# Fitting a helical minibinder to a nucleoside diphosphate kinase regulator

A site assembled from loops, strands and helices poses a mixed chemical problem: a binder has to cover nonpolar side chains without stranding the charges and backbone groups that lie among them. Here the site belongs to the nucleoside diphosphate kinase regulator from Bacillota, and the binder is a 78-residue helical protein. All structures are predicted, and every outcome rests on a computed interface score that no experiment has confirmed.

Target sequence: MRKEIFITASDKQKLEKLIMEASAYETYKKDNIKKLEEELQKATVVRQEKIPDNVVTMNSHVVLENMETGEKEDYTLVYPHDADVMNNKISIMAPIGTAMLGYQVDDIIEWPVPAGTIKFKILKIVFQPEANGNYEL

Starting binder: SIREKLRELEERVREFVRRIKRREFSREEAIRFAERTLRMAERLLEEAKRAGNLTAELRVELIIFQIKYNLHRFLEEN

Modelled complex:
């Protein structure tokens, strides 16, 4: 059964625009773009002032547990222009970014790679812009 | 090793982004740098797949995205 995910109205609007302009992101696989679009259409829209503080939103800093190795990894979910692999700022247009948006702490997400699938557990959100009153990200 | 090659690739991406920000590339130089880096990334991706190293596959795919996105933005602006 599909897990219910949540997104702010602001993030949904920005992401829909990004998808429409996706010609700049021709390097993404079409399936990844379709998956993000499907997630946005299915997501429960919540006003940014009312989104639960345990939901991964855009620009959230999260800690994931790799369920195969037990290792913990920090990521910040960002728009593509802010991506920085060296500092673990991961684009929403990358598969891991798409997989985590809208999920909650303790959810298990799957991250596809060419040779298989990695399962991650969302352990905590270190920083969520909305929980700190920042609605302009 | 895969780990060593991954570090080298990450360092190249860092340099690519730095040189873009400092405006140290012509269009042709940026394309050549990115294309060489992408070839390195594609070879490492194949190596990671054969080794069953899913975490390395992940890192390489993120690197490929970062190179392609930054090259695209650079070419639009220059």
């Amino acid at each position: 059964m599909r897990k219910e995910i949540f997104i702010t109205a602001s993030d949904k609007q920005k992401l829909e625009k990004l998808i429409m302009e996706a010609s700049a992101y021709e390097t993404y696989k079409k399936d990844n773009i379709k998956k993000l679009e499907e997630e946005l259409q299915k997501a429960t829209v919540v006003r940014q002032e009312k989104i639960p503080d345990n939901v991964v939103t855009m620009n959230s800093h999260v800690v994931l547990e790799n369920m195969e190795t037990g290792e913990k990894e920090d990521y910040t979910l960002v728009y593509p222009h802010d991506a920085d692999v060296m500092n673990n700022k991961i684009s929403i247009m990358a598969p891991i970014g798409t997989a985590m948006l809208g999920y909650q702490v303790d959810d298990i997400i799957e991250w596809p790679v060419p040779a298989g699938t990695i399962k991650f557990k969302i352990l905590k959100i270190v920083f969520q812009p909305e929980a700190n009153g920042n609605y302009e990200l | 090793s895969i780990r060593e090659k991954l570090r080298e690739l990450e360092e190249r991406v860092r340099e690519f982004v730095r040189r873009i920000k400092r405006r140290e590339f012509s269009r042709e130089e940026a394309i050549r740098f990115a294309e060489r880096t992408l070839r390195m990334a594609e070879r490492l991706l194949e190596e990671a797949k054969r080794a069953g190293n899913l975490t390395a596959e992940l890192r390489v795919e993120l690197i490929i995205f970062q190179i392609k996105y930054n090259l695209h933005r650079f070419l639009e602006e220059n």

The binder's third helix supplies most of the interface, while its first helix reaches target Met86 and its second reaches target Pro114. Each trial applies one or more swaps to the best design so far, called the reference, and is judged against it.

## The middle of helix 3 and its flanks

The first trial is R59W. Binder Arg59 hydrogen-bonds to target Asn88 and to the backbone of target Val85. The variant ranks lower, and the starting design remains the reference. Trp59 cannot be placed reliably, but a rigid indole is plausibly a poor substitute for a long, flexible hydrogen-bond donor beside this loop.

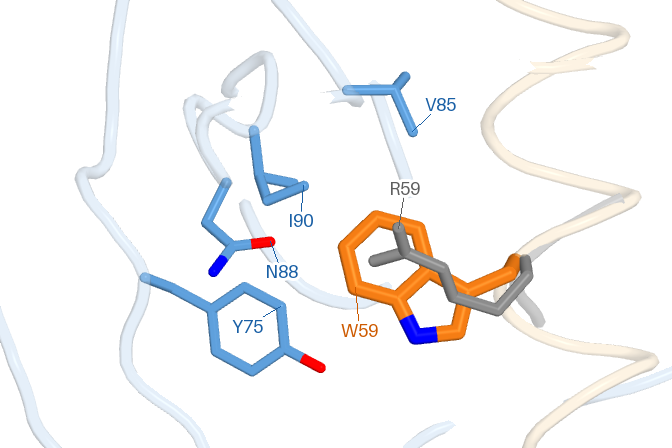
R59W with target Tyr75, Val85, Asn88 and Ile90, showing the old side chain in gray, the new one in orange and the target's residues in blue. In every panel, a dashed line is a polar contact in that particular model; a bond that most other predictions lack is treated as absent in the text.

In L54K/F65M, binder Leu54 initially lies against target Val113, Ala115, Gly116 and Ile118, and binder Phe65 against target Tyr28, Ser91 and Met93. The pair is superior by the score and becomes the reference. Lys54 keeps most of the leucine's contacts, adding a salt bridge to target Glu68 and a hydrogen bond to the backbone of target Thr117. Met65 meets target Tyr28, Met93 and Ala94. Lysine's nonpolar stem and charged tip seem well matched to this spot, although either swap could be responsible.

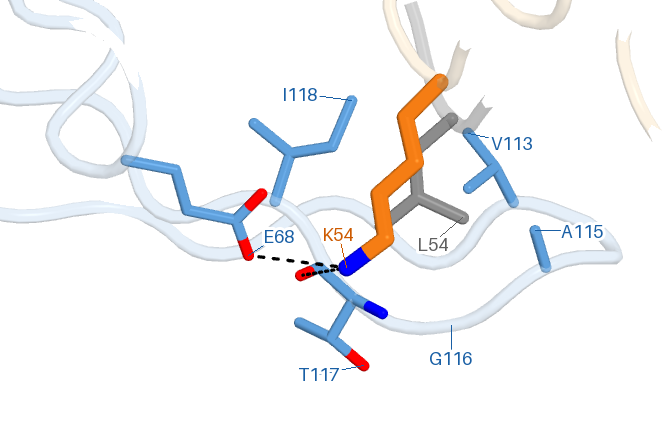
L54K with target Glu68, Val113, Ala115, Thr117 and Ile118.

R59W/Y69S again replaces the hydrogen-bonding arginine, together with binder Tyr69, which rests on target Pro80 and His81. The result is a far poorer predicted binder and is set aside. The placement of both new side chains is uncertain. Since the drop exceeds that of R59W alone, losing the tyrosine ring probably adds a cost, though the reference has changed in between.

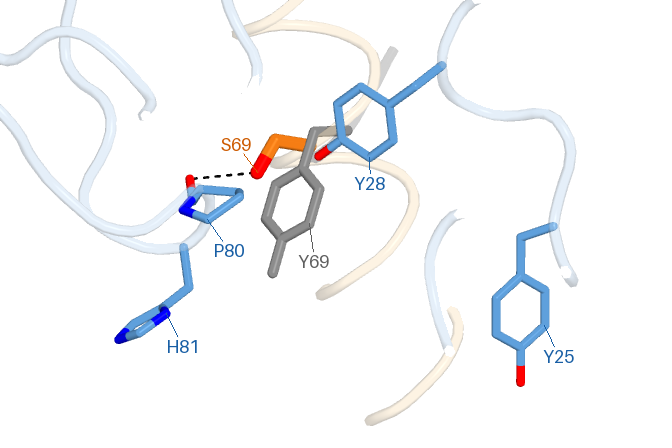
Y69S with target Tyr25, Tyr28, Pro80 and His81.

Farther along the helix, H72Q replaces a histidine that leans on target Tyr25. This design ranks higher, and the swap is kept. Gln72 preserves that contact and forms a hydrogen bond to the backbone of target Ala24, which suggests that the flexible amide reaches a partner the imidazole misses.

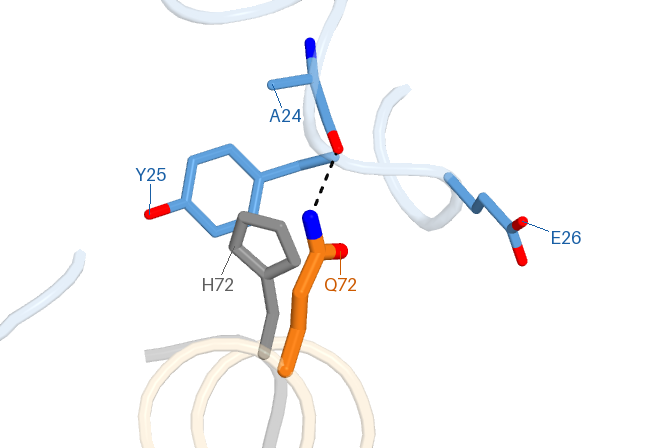
H72Q beside target Ala24, Tyr25 and Glu26.

R59K/M65E alters the arginine bonded to target Val85 and Asn88 and the methionine now lying on target Tyr28 and Ala94. By the score it is far inferior, and neither swap is retained. Lys59 only grazes target Glu73, Tyr75 and Val85, and Glu65 is similarly loose against target Met93, Ala94 and Pro95. Positive charge alone may not replace the guanidinium group, and a carboxylate probably suits the nonpolar patch badly, but the two effects cannot be separated.

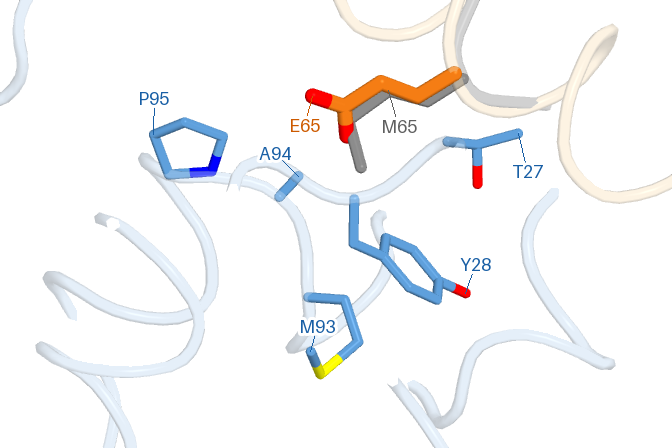
M65E with target Tyr28, Met93, Ala94 and Pro95.

Q72A shortens the glutamine that contacts target Tyr25 and bonds to the backbone of target Ala24. The variant ranks lower, so Gln72 stays. Ala72 still touches the tyrosine but cannot make the hydrogen bond, and a new bond from binder Glu76 to target Tyr25 does not make up the difference. Both histidine and alanine thus point to the backbone bond as glutamine's likely advantage.

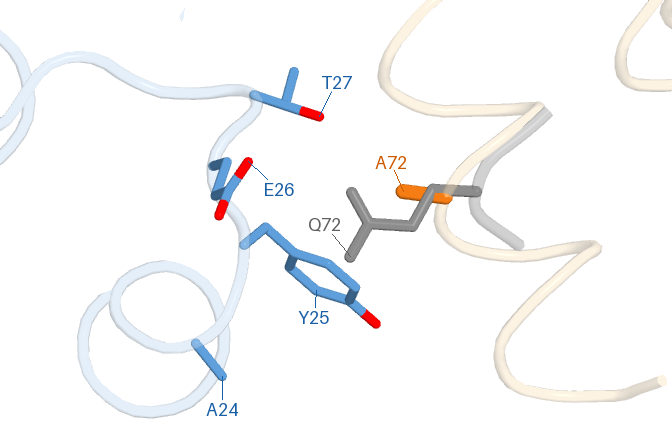
Q72A beside target Ala24, Tyr25, Glu26 and Thr27.

## The target loops around Pro114 and Tyr28

In E57L/R59G, binder Glu57 initially covers target Val113, Pro114 and Ala115 and bonds to the alanine's backbone, while binder Arg59 bonds to target Val85 and Asn88. The design ranks far lower and is dropped. Leu57 makes only glancing contact with its loop, Gly59 has no persistent partner, and binder Leu62 and Ile63 lose target Val85. Removing polar attachments to two loops at once plausibly loosens the helix's fit.

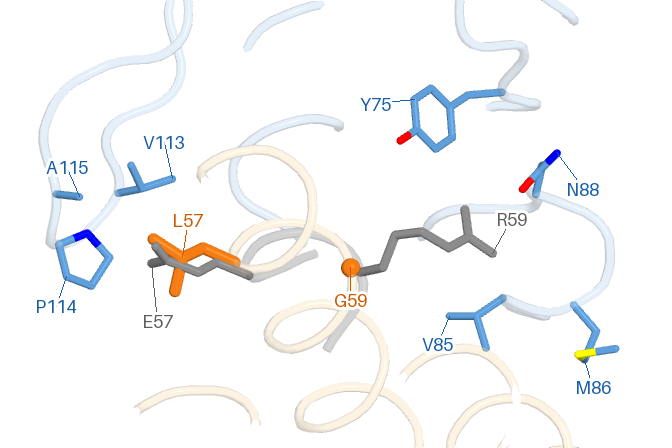
E57L/R59G with target Val85, Asn88, Val113, Pro114 and Ala115.

E57S changes that same glutamate on the target's Pro114 loop, this time alone. It yields a better predicted binder, which becomes the reference. Ser57 retains contact with target Pro114 and Ala115, including the backbone hydrogen bond, while binder Leu58 gains target Val113 and loses target Trp111. The position appears to need a hydrogen bond more than a charge, and serine may provide it with less crowding.

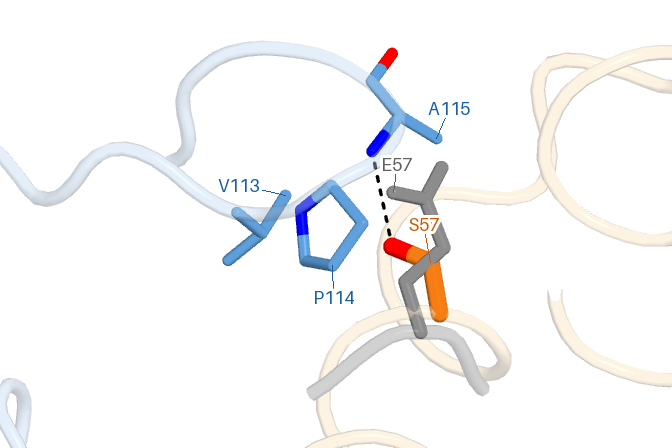
E57S beside target Val113, Pro114 and Ala115.

K54E/Y69H reverses the charge of the lysine paired with target Glu68 and replaces the tyrosine that now spans target Tyr25, Tyr28, Pro80 and His81. The combination is far inferior by the score and is discarded. Glu54 sits near the like charge of target Glu68 and keeps only target Ile118 as a packing partner. His69 hydrogen-bonds to target Tyr28 but otherwise meets only target Pro80. Repulsion and reduced aromatic coverage may both contribute.

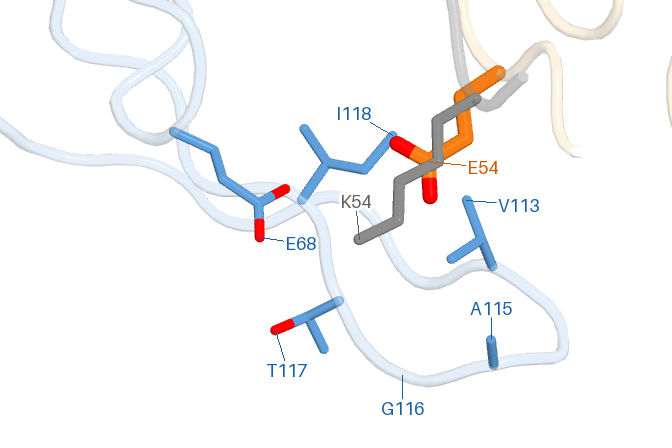
K54E with target Glu68, Val113, Ala115, Thr117 and Ile118.

K68L replaces a lysine lying against target Thr27. The predicted binder is poorer, and Lys68 remains. Leu68 contacts target Tyr28 instead, as do binder Glu61 and Ile64, while binder Glu10 and Val13 lose target Met86 and binder Arg59 no longer rests on target Val85. Extra packing on one side may draw the binder away from the other.

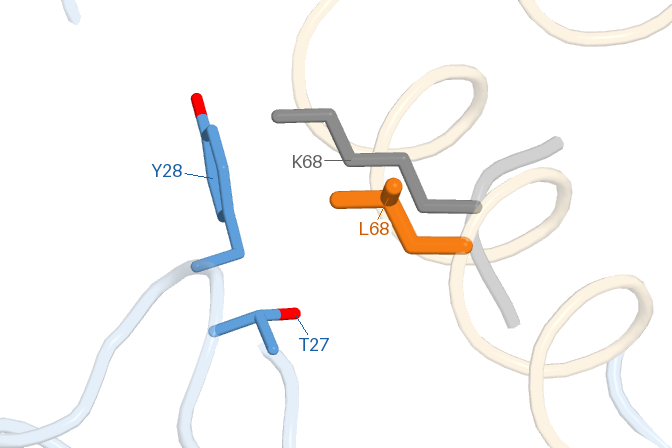
K68L beside target Thr27 and Tyr28.

On helix 2, L45I exchanges a leucine touching target Pro114 for its isomer. The ranking is essentially unchanged, and the reference keeps Leu45. Ile45 reaches the same proline, so either branching pattern seems acceptable, even though some packing on target Val85 and Met86 is lost elsewhere.

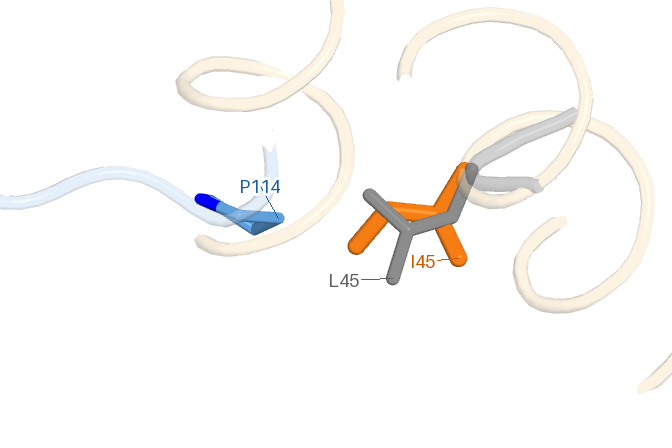
L45I beside target Pro114.

## The target's strands and the interface rim

T55M concerns a threonine that only brushes target Asn66, Glu73 and Ile118. The design ranks higher and takes over as the reference. Met55 settles against target Glu73 and Phe120, probably because its longer, flexible chain spans a gap to the strands that threonine leaves open.

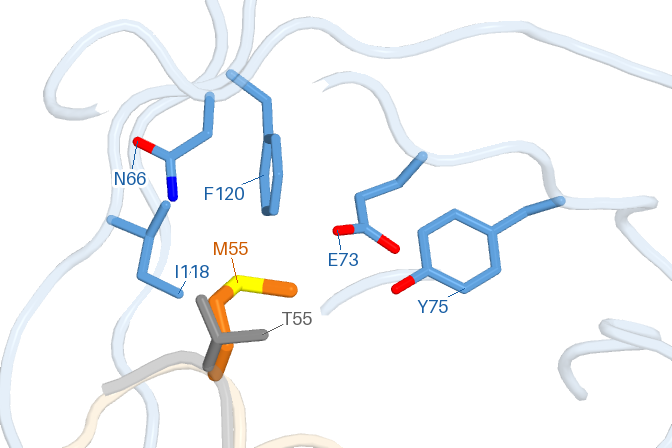
T55M with target Asn66, Glu73, Tyr75, Ile118 and Phe120.

A48W enlarges a helix 2 alanine in marginal contact with target Ala115. The variant is about level by the score and is not adopted. Trp48 is just as marginal, so its bulk apparently finds nothing to cover. Elsewhere, binder Arg73 gains a hydrogen bond to target Tyr25, while binder Arg59 loses its bond to the backbone of target Val85.

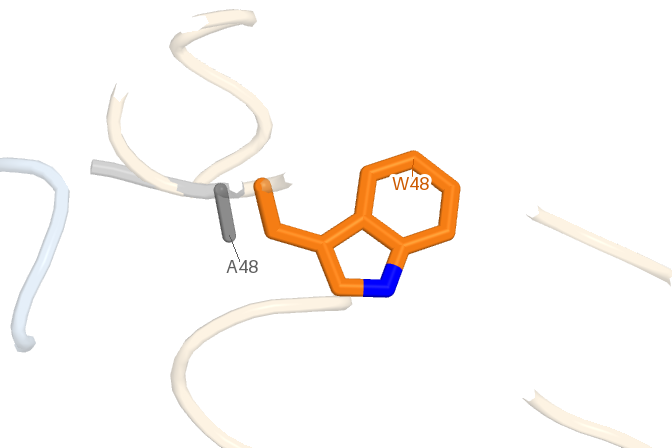
A48W, with no target residue near enough to be drawn.

E11S/L58G combines a swap at binder Glu11, which has no consistent target contact, with removal of the side chain of binder Leu58, which touches target Ile96 and Val113. The pair proves superior by the score, and both swaps go forward. Ser11 remains unengaged, and Gly58 only skims target Trp111, Val113 and Pro114. However, binder Met55 and Leu62 both gain target Trp111, and the leucine also reaches target Ile96. Glycine usually destabilizes a helix, but here it may let its neighbors approach the target. A contribution from Ser11 cannot be excluded.

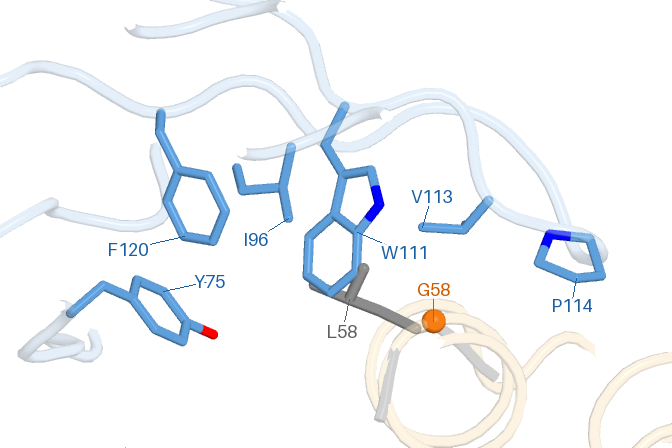
L58G with target Ile96, Trp111, Val113, Pro114 and Phe120.

G58R puts a long, charged side chain on that lightly contacting glycine. It ranks lower, leaving Gly58 in place. Arg58 forms a salt bridge with target Glu73 and lies against target Trp111, Val113 and Ile118, yet binder Leu45 loses target Pro114 and binder Lys54 loses target Val113 and Ala115. As with leucine, bulk here seems to earn contacts at the expense of other residues.

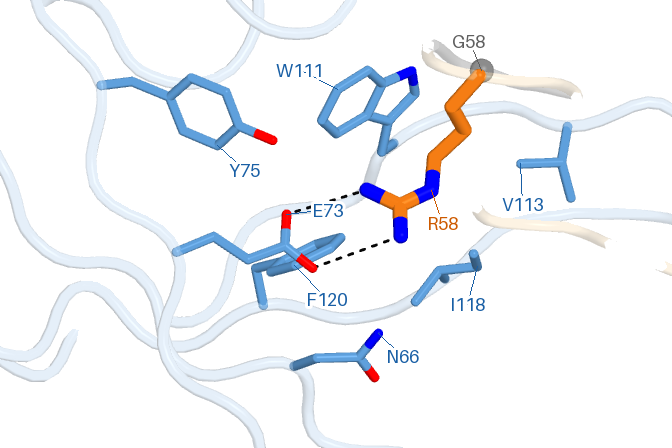
G58R with target Glu73, Trp111, Val113 and Ile118.

E8R/A56I alters binder Glu8 on helix 1 and Ala56 on helix 3, neither of which maintains contact with the target. The design ranks about the same, and the reference stands. Arg8 and Ile56 are equally uninvolved, which probably explains the indifference.

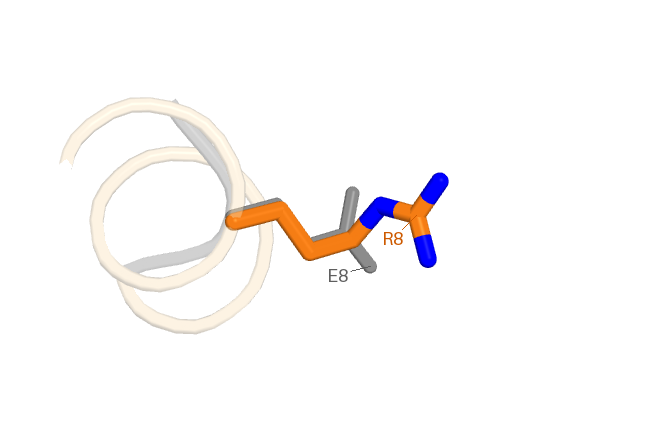
E8R, with no target residue close enough to appear.

## The interface as a whole

The best design carries E11S/L54K/T55M/E57S/L58G/F65M/H72Q. It ranks far higher than the starting binder, and its interface is predicted with confidence.

Final binder: SIREKLRELESRVREFVRRIKRREFSREEAIRFAERTLRMAERLLEEAKRAGNKMASGRVELIIMQIKYNLQRFLEEN

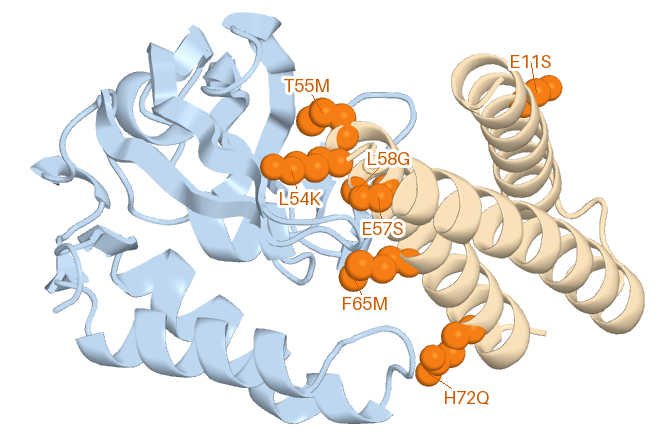
The final complex, with the target in pale blue, the binder in pale orange and the side chains that differ from the start as orange spheres.

The predictions favor a binder whose third helix combines nonpolar packing with hydrogen bonds to the target's backbone. Near the target's Pro114 loop, they favor lysine at binder position 54, within reach of target Glu68, and a small hydrogen-bonding residue at 57. A long, flexible nonpolar chain at 55 covers the strands, apparently helped by minimal bulk at 58. Leucine and isoleucine serve about equally at 45.

In the middle, the predictions favor arginine at binder position 59. Every design lacking it ranks lower, although in the final model it simply rests on target Val85, so its shape may matter as much as its hydrogen bonds. Binder Leu62, Ile63 and Gln66 also gather around target Val85, and helix 1 covers target Met86, but these contacting residues remain untested. Toward the far end, the preferred binder has methionine at 65, lysine at 68, tyrosine at 69 and a glutamine at 72 that reaches the target's backbone. The evidence for positions 54, 65 and 69 comes only from paired swaps.

The predictions disfavor acidic residues at binder positions 54 and 65, bulk at 58, leucine at 68 and shortened side chains at 69 and 72. They offer no reward for enlarging residues that hardly reach the target, and they suggest weighing each new contact against those it displaces elsewhere.